Target, a KEOPS complex subunit from an unclassified Candidatus Bathyarchaeota (possibly just one domain of it): MAEARIRLTYEDEATARAVHEAISPDNYQAPEGIDVEAEREGAMLRIRVKTRRLRSLLPTLDDLLACVQAAERALEAVEGRKI

Starting binder, a 126-residue nanobody: QVQLQESGGGLVQAGGSLRLSCAASERSSSIANMGWFRQGPGKEREFAAAIQWSDGKTYYADSVKGRFTISRDNDKNTVYLQMNSLKPDDTAVYYCAADNIQYPGGILWIEDEVYWGQGTQVTVSS

In silico complex, binder last:
């Protein structure tokens, strides 16, 4: 079992909330053998990624961060912020 | 290999103030963020405050907003945490943290890649 712990700290809660929703189980379907857990407190996210095999960890992190960045860009388009 | 040296911890009565400092080694010119995490008795390490080196933007956990102020000295690769209106719940080991990840719109901490200080104890008595 391999694990990565990630924290994202944002300037505002709206961004953290959008990212948290984008990586929730309803919107991010992890493959079998992969577990993604996320907790939000205000403008901060704590994310844990667990994979059965170490070789799956980096590709999983890449996929997850792509989803995170997509949510960040979508909020930027609505609010006019730059990434 | 960034080395972090913390100072300023100690014992203080509730309502008091302390100022922490953390100096990063000059061998690391790629520092993107510096800040502080804290770990209270029996708790997980939690984010407290950070500053982005490139533009000086600051970030705070909700539990410390309005009471703690993070600042930096650009010439010395040093950050300071001014802690005012201290409460017993602020009792913790405070760890300086630094990383080299530039992330648009926030700070991305990958915990296994963060450079951690040794920790300095802050104890707030009632």
């Amino acid at each position: 079992m391999a694990e990565a712990r990630i924290r994202l700290t944002y300037e505002d809660e709206a961004t953290a909330r959008a990212v948290h929703e984008a990586i929730s189980p309803d919107n991010y379907q992890a493959p079998e053998g992969i577990d993604v857990e996320a907790e939000r407190e205000g403008a901060m996210l704590r994310i844990r990624v667990k994979t059965r095999r170490l070789r799956s960890l980096l590709p999983t992190l890449d996929d997850l961060l792509a989803c995170v960045q997509a949510a960040e860009r979508a909020l930027e388009a609505v609010e006019g912020r730059k990434i | 290999q960034v080395q972090l040296q913390e100072s300023g911890g100690g014992l203080v009565q509730a309502g008091g103030s302390l100022r922490l400092s953390c100096a990063a080694s000059e061998r690391s010119s790629s520092i993107a963020n510096m800040g502080w995490f804290r770990q209270g008795p029996g708790k997980e390490r939690e984010f407290a405050a950070a500053i982005q080196w490139s533009d000086g933007k600051t970030y705070y956990a909700d539990s410390v907003k309005g009471r703690f102020t993070i600042s930096r000295d650009n010439d010395k690769n040093t950050v300071y945490l001014q802690m005012n209106s201290l409460k017993p719940d602020d009792t913790a080991v405070y760890y300086c943290a630094a990383d080299n990840i530039q992330y648009p719109g926030g700070i991305l901490w990958i915990e296994d890649e963060v450079y951690w200080g040794q920790g300095t104890q802050v104890t707030v008595s009632s």

The site combines a target strand, R5 through T9, with the loop after it and a neighboring helix bearing L65 and E72. Numbering is sequential along each chain, with no antibody scheme. All structures and binding outcomes here are computed predictions, not measurements.

The binder's CDR3 lies along that strand, with I107, W109 and E111 making backbone hydrogen bonds to target T9, R7 and R5. CDR2 meets the loop at target E11. From the framework, F37 and R45 contact target R7, F47 rests against target T9 and M44, and E44 forms a salt bridge with target R46.

## Candidate 1: K57R, D99N, N100R

Binder K57 forms a salt bridge with target E11, while D99 and N100 in CDR3 have no lasting target contact. After these changes, the binder is predicted to bind tighter, and this becomes the current lead. R57 keeps the bridge, and N99 and R100 stay off the target. The contacts don't explain the gain, and no single change can take credit.

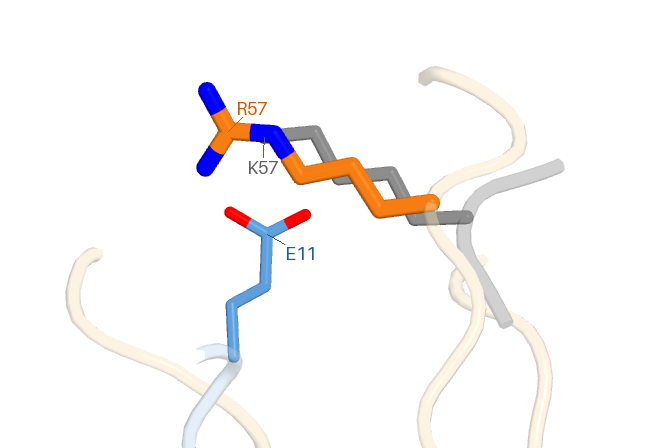
K57R beside target E11, with the old side chain gray, the new one orange and target residues blue. These views use one predicted model apiece and draw its polar contacts as dashes; some don't hold up in repeat predictions, and the text doesn't count them.

## Candidate 2: R57A, Y59K, L108G

Binder R57 pairs with target E11, Y59 lies against target T9, Y10 and E11, and L108 sits on target L8 and L65. The way I see it, this trio is a large predicted loss for binding. No reliable bound arrangement emerges. Removing a charge pair, an aromatic ring and a hydrophobic anchor together is probably too much, though I can't apportion the blame.

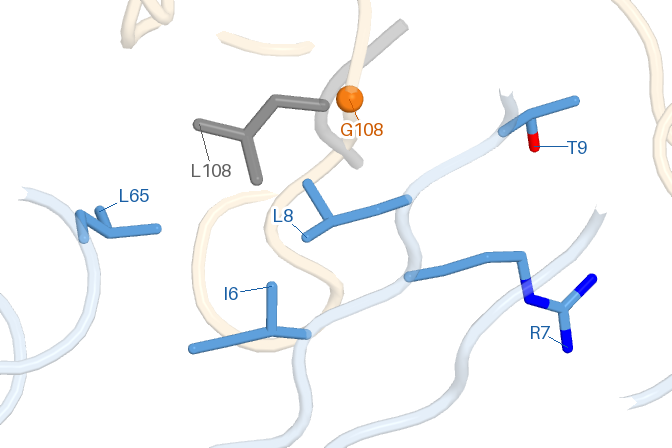
L108G with target I6, R7, L8, T9 and L65.

## Candidate 3: L108W

Binder L108 fits between target L8 on the strand and L65 on the helix. Predicted affinity following L108W turns out lower. The tryptophan adds target I6, L64 and V68 to its contacts, but binder Y103 shifts from target L8 to L65, and binder E111 loses its salt bridge to target R7. The larger ring probably finds room at its neighbors' expense.

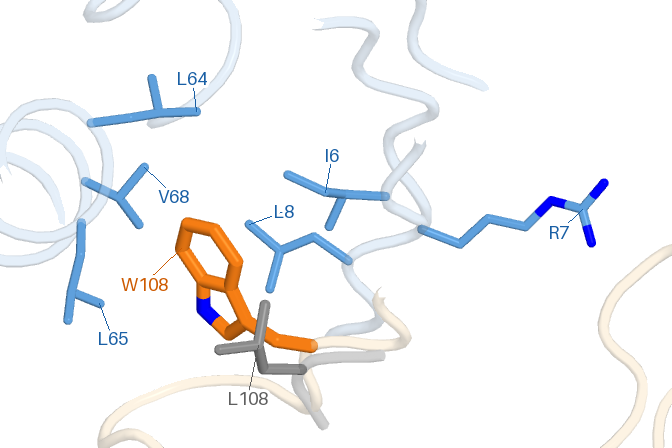
L108W among target I6, R7, L8, L64, L65 and V68.

## Candidate 4: Y103W

Binder Y103 touches target L8, Q69 and E72 and hydrogen bonds to E72. After Y103W, the binder is predicted to bind tighter, making this the current lead. W103 keeps those interactions and also reaches target L65 and V68, while binder W109 picks up a hydrogen bond to target T9. Indole seems well suited here, covering more hydrophobic helix surface while still offering a donor to the glutamate.

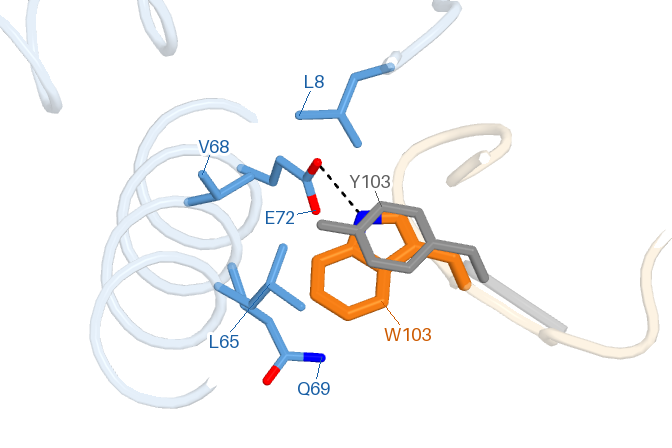
Y103W with target L8, L65, V68, Q69 and E72.

## Candidate 5: I107P, L108A, W109F

Binder I107 and W109 pair backbones with target T9 and R7, and L108 contacts target L8 and L65. W109 also lies against R7 and hydrogen bonds to T9. To my eye, this set is a major predicted loss for binding. The model cannot place the binder reliably. Proline lacks the backbone NH used in strand pairing, and the other two changes shrink contacting side chains, so any of them could contribute.

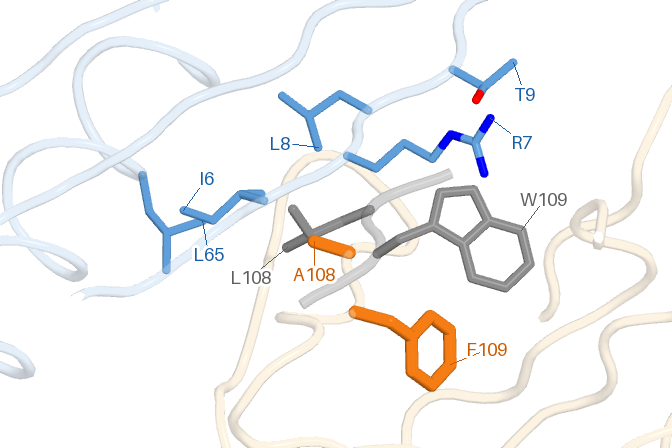
W109F and L108A near target I6, R7, L8, T9 and L65.

## Candidate 6: R57K

This restores the original lysine where binder R57 pairs with target E11. Predicted affinity following R57K turns out essentially unchanged, and the current lead keeps arginine. Lysine makes the same salt bridge, so either positive side chain seems to serve. That also argues against crediting K57R alone for candidate 1.

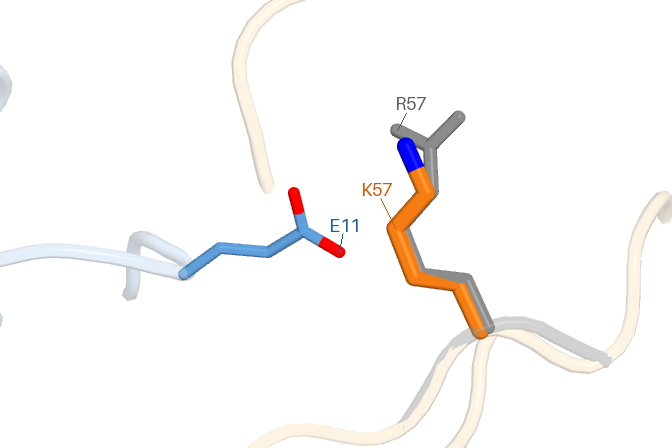
R57K beside target E11.

## Candidate 7: E111Q

Binder E111 rests against target R5, pairs with its backbone, and forms a salt bridge with target R7. After E111Q, the binder is expected to bind as before, so E111 stays. Glutamine loses the bridge but keeps both R5 interactions. The charge appears dispensable, as it often is in pairs that water can reach.

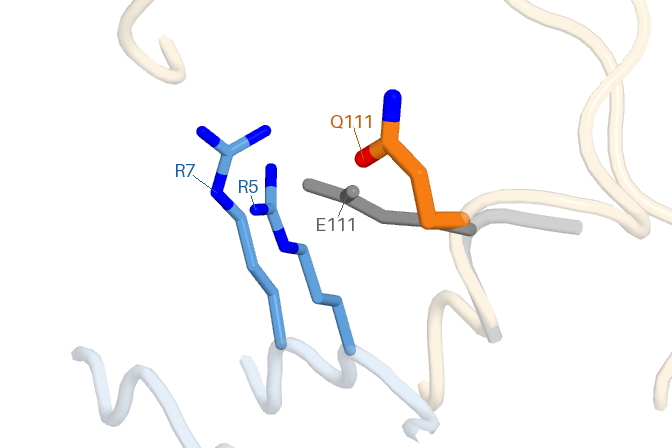
E111Q with target R5 and R7.

## Candidate 8: G106L

Binder G106, just ahead of the paired stretch of CDR3, only grazes target T9 and Y10. As I read it, G106L is a large predicted loss for binding. Leucine settles against target Y10, but binder W103 loses target L8, Q69 and its hydrogen bond to E72. Glycine's small size or backbone freedom probably lets the loop seat W103.

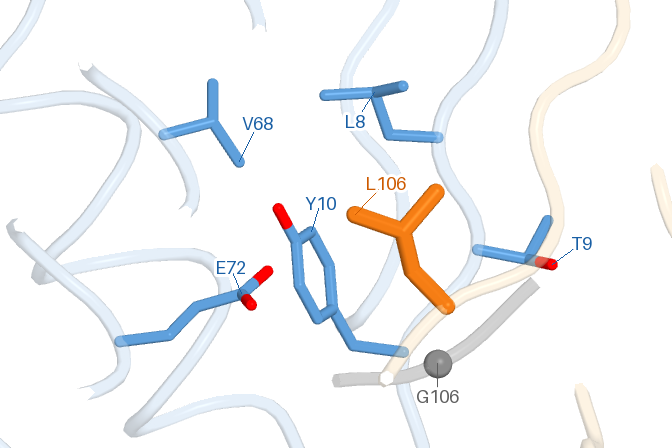
G106L near target L8, T9, Y10, V68 and E72.

## Candidate 9: W103I

Binder W103 spans target L8, L65, V68, Q69 and E72. Predicted affinity following W103I turns out much lower. Isoleucine makes only glancing contacts and cannot hydrogen bond to target E72. A new salt bridge from binder E44 to target R5 and relief of some like-charge pairings don't compensate. Hydrophobicity alone seems insufficient, since tyrosine and tryptophan both offer more reach and a donor.

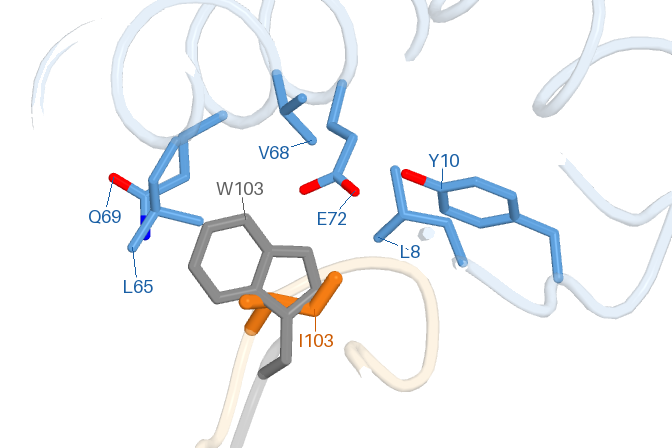
W103I with target L8, Y10, L65, V68, Q69 and E72.

## Candidate 10: I110L

Binder I110 sits within the paired stretch but just brushes target R5. After I110L, the binder is predicted to bind about as well as before, and the change is not kept. Leucine gains contact with target I6, apparently too minor an addition to matter.

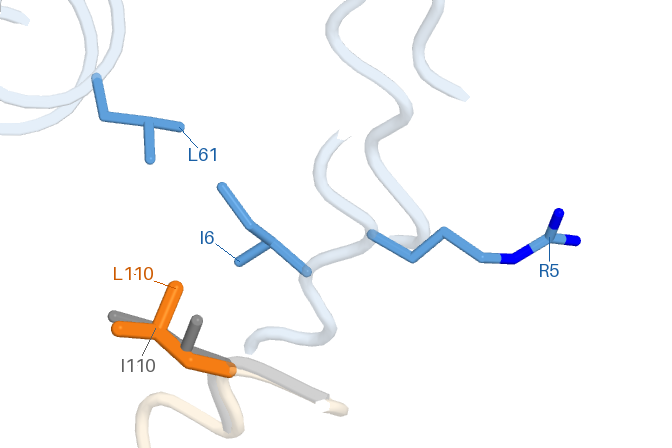
I110L near target R5, I6 and L61.

## Candidate 11: T58D

Binder T58 in CDR2 has only a faint contact with target E11. The way I see it, T58D is a non-event for predicted binding, so T58 stays. The aspartate has no persistent target contact, which probably explains why a negative charge is tolerated there.

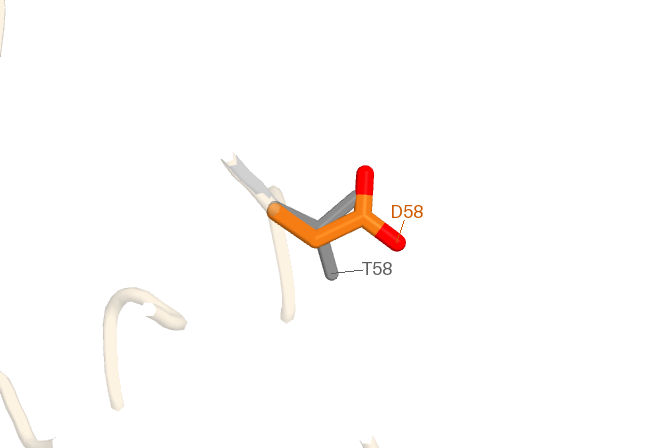
T58D, with no target residue close enough to draw.

## Candidate 12: Q52K

Binder Q52 in CDR2 makes no stable contact with the target. Predicted affinity following Q52K turns out higher, and this becomes the current lead. K52 stays off the target too. However, binder R57 gives up close packing against target E11 while keeping the salt bridge, and now hydrogen bonds to the backbone of target K82, despite nearing the positive R81. Binder P104 also gains target Q69. The benefit looks indirect, perhaps through repositioning of the loops.

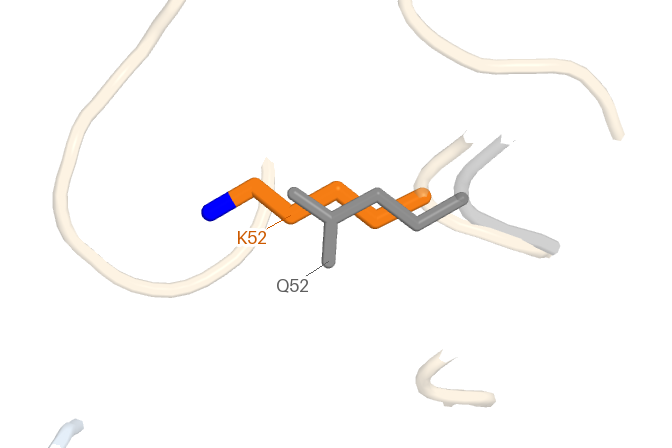
Q52K, with no target residue near enough to show.

## Candidate 13: R57S, Y59I, I110T

In the current lead, binder R57 links target E11 with the backbone of K82 and I83, Y59 covers target Y10 and E11, and I110 meets target I6. After these changes, the binder is predicted to bind far more loosely. S57 loses its partners and T110 only skims the strand, though I59 still contacts target T9 through E11. Binder P104 and G105 also let go of the helix. Losing R57's network is a plausible cause, but it isn't isolated.

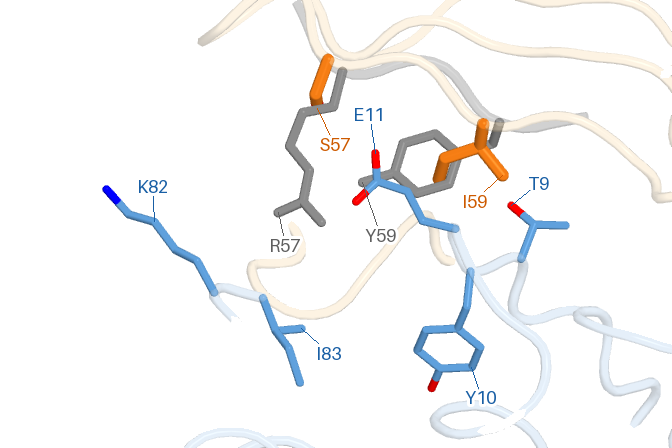
Y59I and R57S with target T9, Y10, E11, K82 and I83.

## Candidate 14: W109S

Binder W109 pairs with the backbone of target R7 and lays its ring against that residue. I read W109S as a severe predicted loss for binding. The model finds no dependable docking position. Serine could make the same backbone bonds, so the ring itself probably matters, whether by covering the arginine or by bracing CDR3.

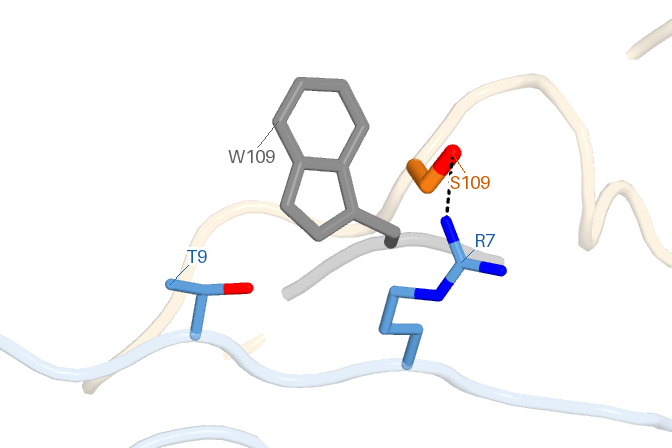
W109S with target R7 and T9.

## Candidate 15: R57W, Y59H, W109E

Binder R57 and Y59 hold the region around target E11, and W109 covers target R7. Predicted affinity following this combination turns out far lower. Again there is no trustworthy complex to inspect. Glutamate might look like a natural partner for arginine, but candidate 14 suggests that losing the W109 ring could be enough by itself. The CDR2 changes can't be judged separately.

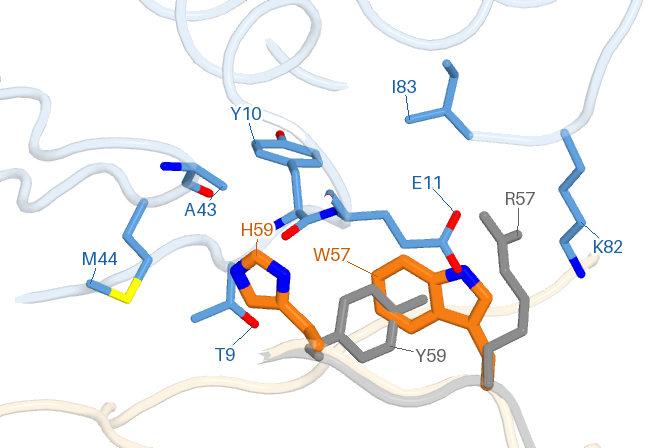
R57W and Y59H laid onto the earlier design's pose, near target T9, Y10, E11, A43, M44, K82 and I83.

## Candidate 16: R57D

Binder R57 bridges to target E11 and bonds to the backbone of the target's last two residues. After R57D, the binder is predicted to bind more loosely. Aspartate puts a negative charge beside target E11, and binder G105 loses its hydrogen bond to target E72, although binder E111 regains its bridge to target R7. With lysine and arginine performing alike earlier, I infer a preference for positive charge here.

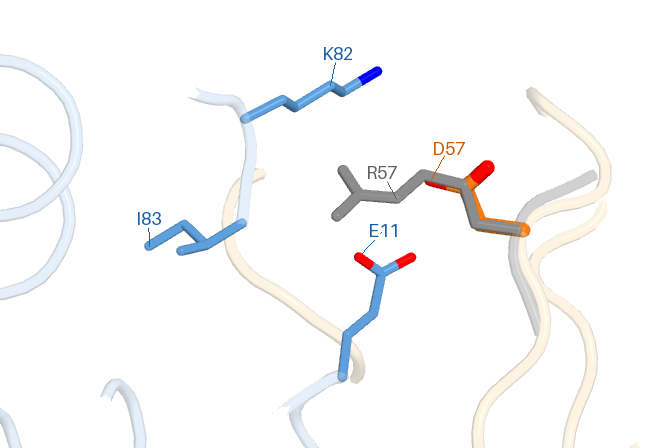
R57D with target E11, K82 and I83.

## Candidate 17: L108W

This change returns with W103 and K52 in place, and binder L108 now touching target I6, L8 and L65. In my view, it is a large predicted loss for binding. W108 adds target V68, but binder W103 loses target L8 and binder R57 loses its bond to target K82. In both backgrounds the bigger ring costs binder position 103 its L8 contact, suggesting that they compete for space.

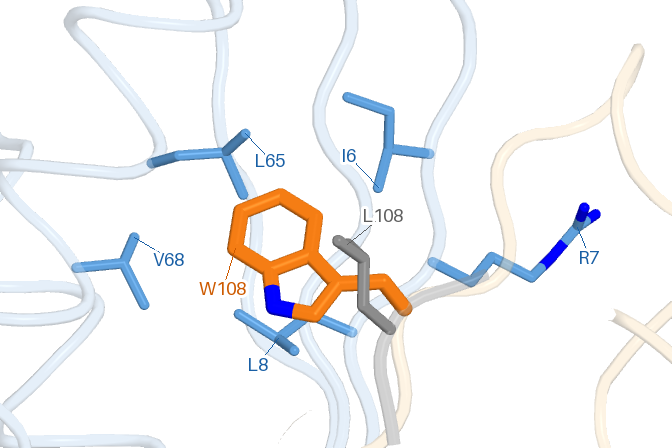
L108W among target I6, R7, L8, L65 and V68.

## Candidate 18: P104V, G105A, G106A

In this CDR3 turn, binder P104 touches target Q69, G105 makes a backbone hydrogen bond to target E72, and G106 grazes target T9, Y10 and I83. Predicted affinity following these changes turns out lower. The alanines contact target E72 and Y10, but V104 drifts off the target. Binder W103 loses target V68, and binder R57 loses its bonds to target K82 and I83. The turn's shape probably depends on proline and glycine, though the individual effects are unresolved.

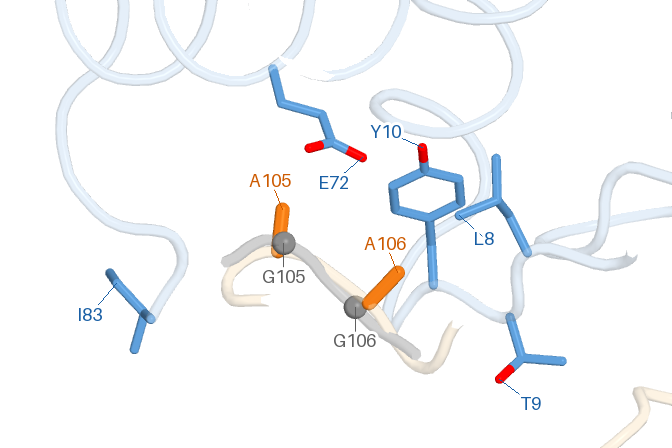
G105A and G106A near target L8, T9, Y10, E72 and I83.

## Candidate 19: W53L, D55S, D112S

Binder W53 and D112 have no regular target contact, and D55 only brushes target K82. After these changes, the binder is expected to bind as before, so they are not kept. None of the new residues engages the target. Binder L108 and I110 lose target I6, and binder R57 loses its bond to target I83, which suggests those contacts are secondary.

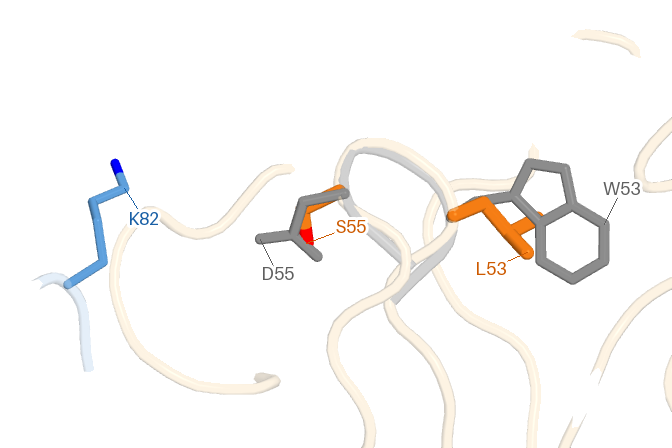
D55S and W53L with target K82.

## What the target wants

The best design is candidate 12, carrying Q52K, K57R, D99N, N100R and Y103W. It has a confidently modelled interface and is predicted to bind far better than the start.

Final sequence: QVQLQESGGGLVQAGGSLRLSCAASERSSSIANMGWFRQGPGKEREFAAAIKWSDGRTYYADSVKGRFTISRDNDKNTVYLQMNSLKPDDTAVYYCAANRIQWPGGILWIEDEVYWGQGTQVTVSS

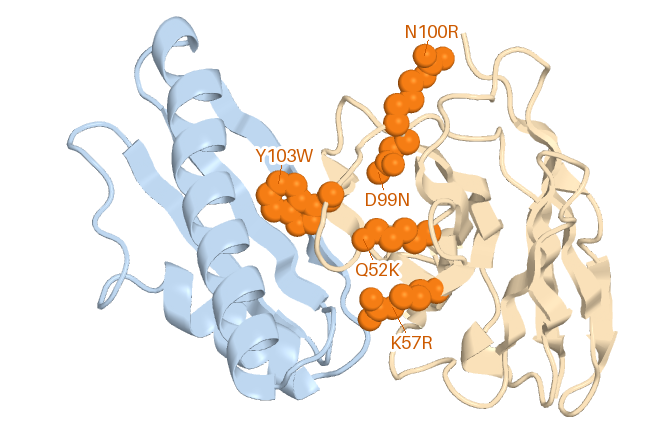
The final complex, with the target pale blue, the binder pale orange and side chains that differ from the start as orange spheres.

The predictions favor a CDR3 that pairs backbones with target R5, R7 and T9, with tryptophan at binder 109 covering target R7. Binder 103 does best with a large aromatic that spans target L8, L65 and V68 and donates a hydrogen bond to target E72. Beside it, binder 108 suits leucine, and the P104, G105, G106 turn is best left intact.

In CDR2, they favor a positive residue at binder 57 facing target E11, with lysine at 52 apparently helping indirectly. Y59 is worth keeping, though it was never changed alone. Binder 53, 55, 58, 110, 111 and 112 tolerate some substitution.

Avoid extra bulk at binder 106 or 108, small replacements for either interface tryptophan, and negative charge at 57. On this target, an added contact is predicted to be a poor trade when it unseats the residue at binder 103.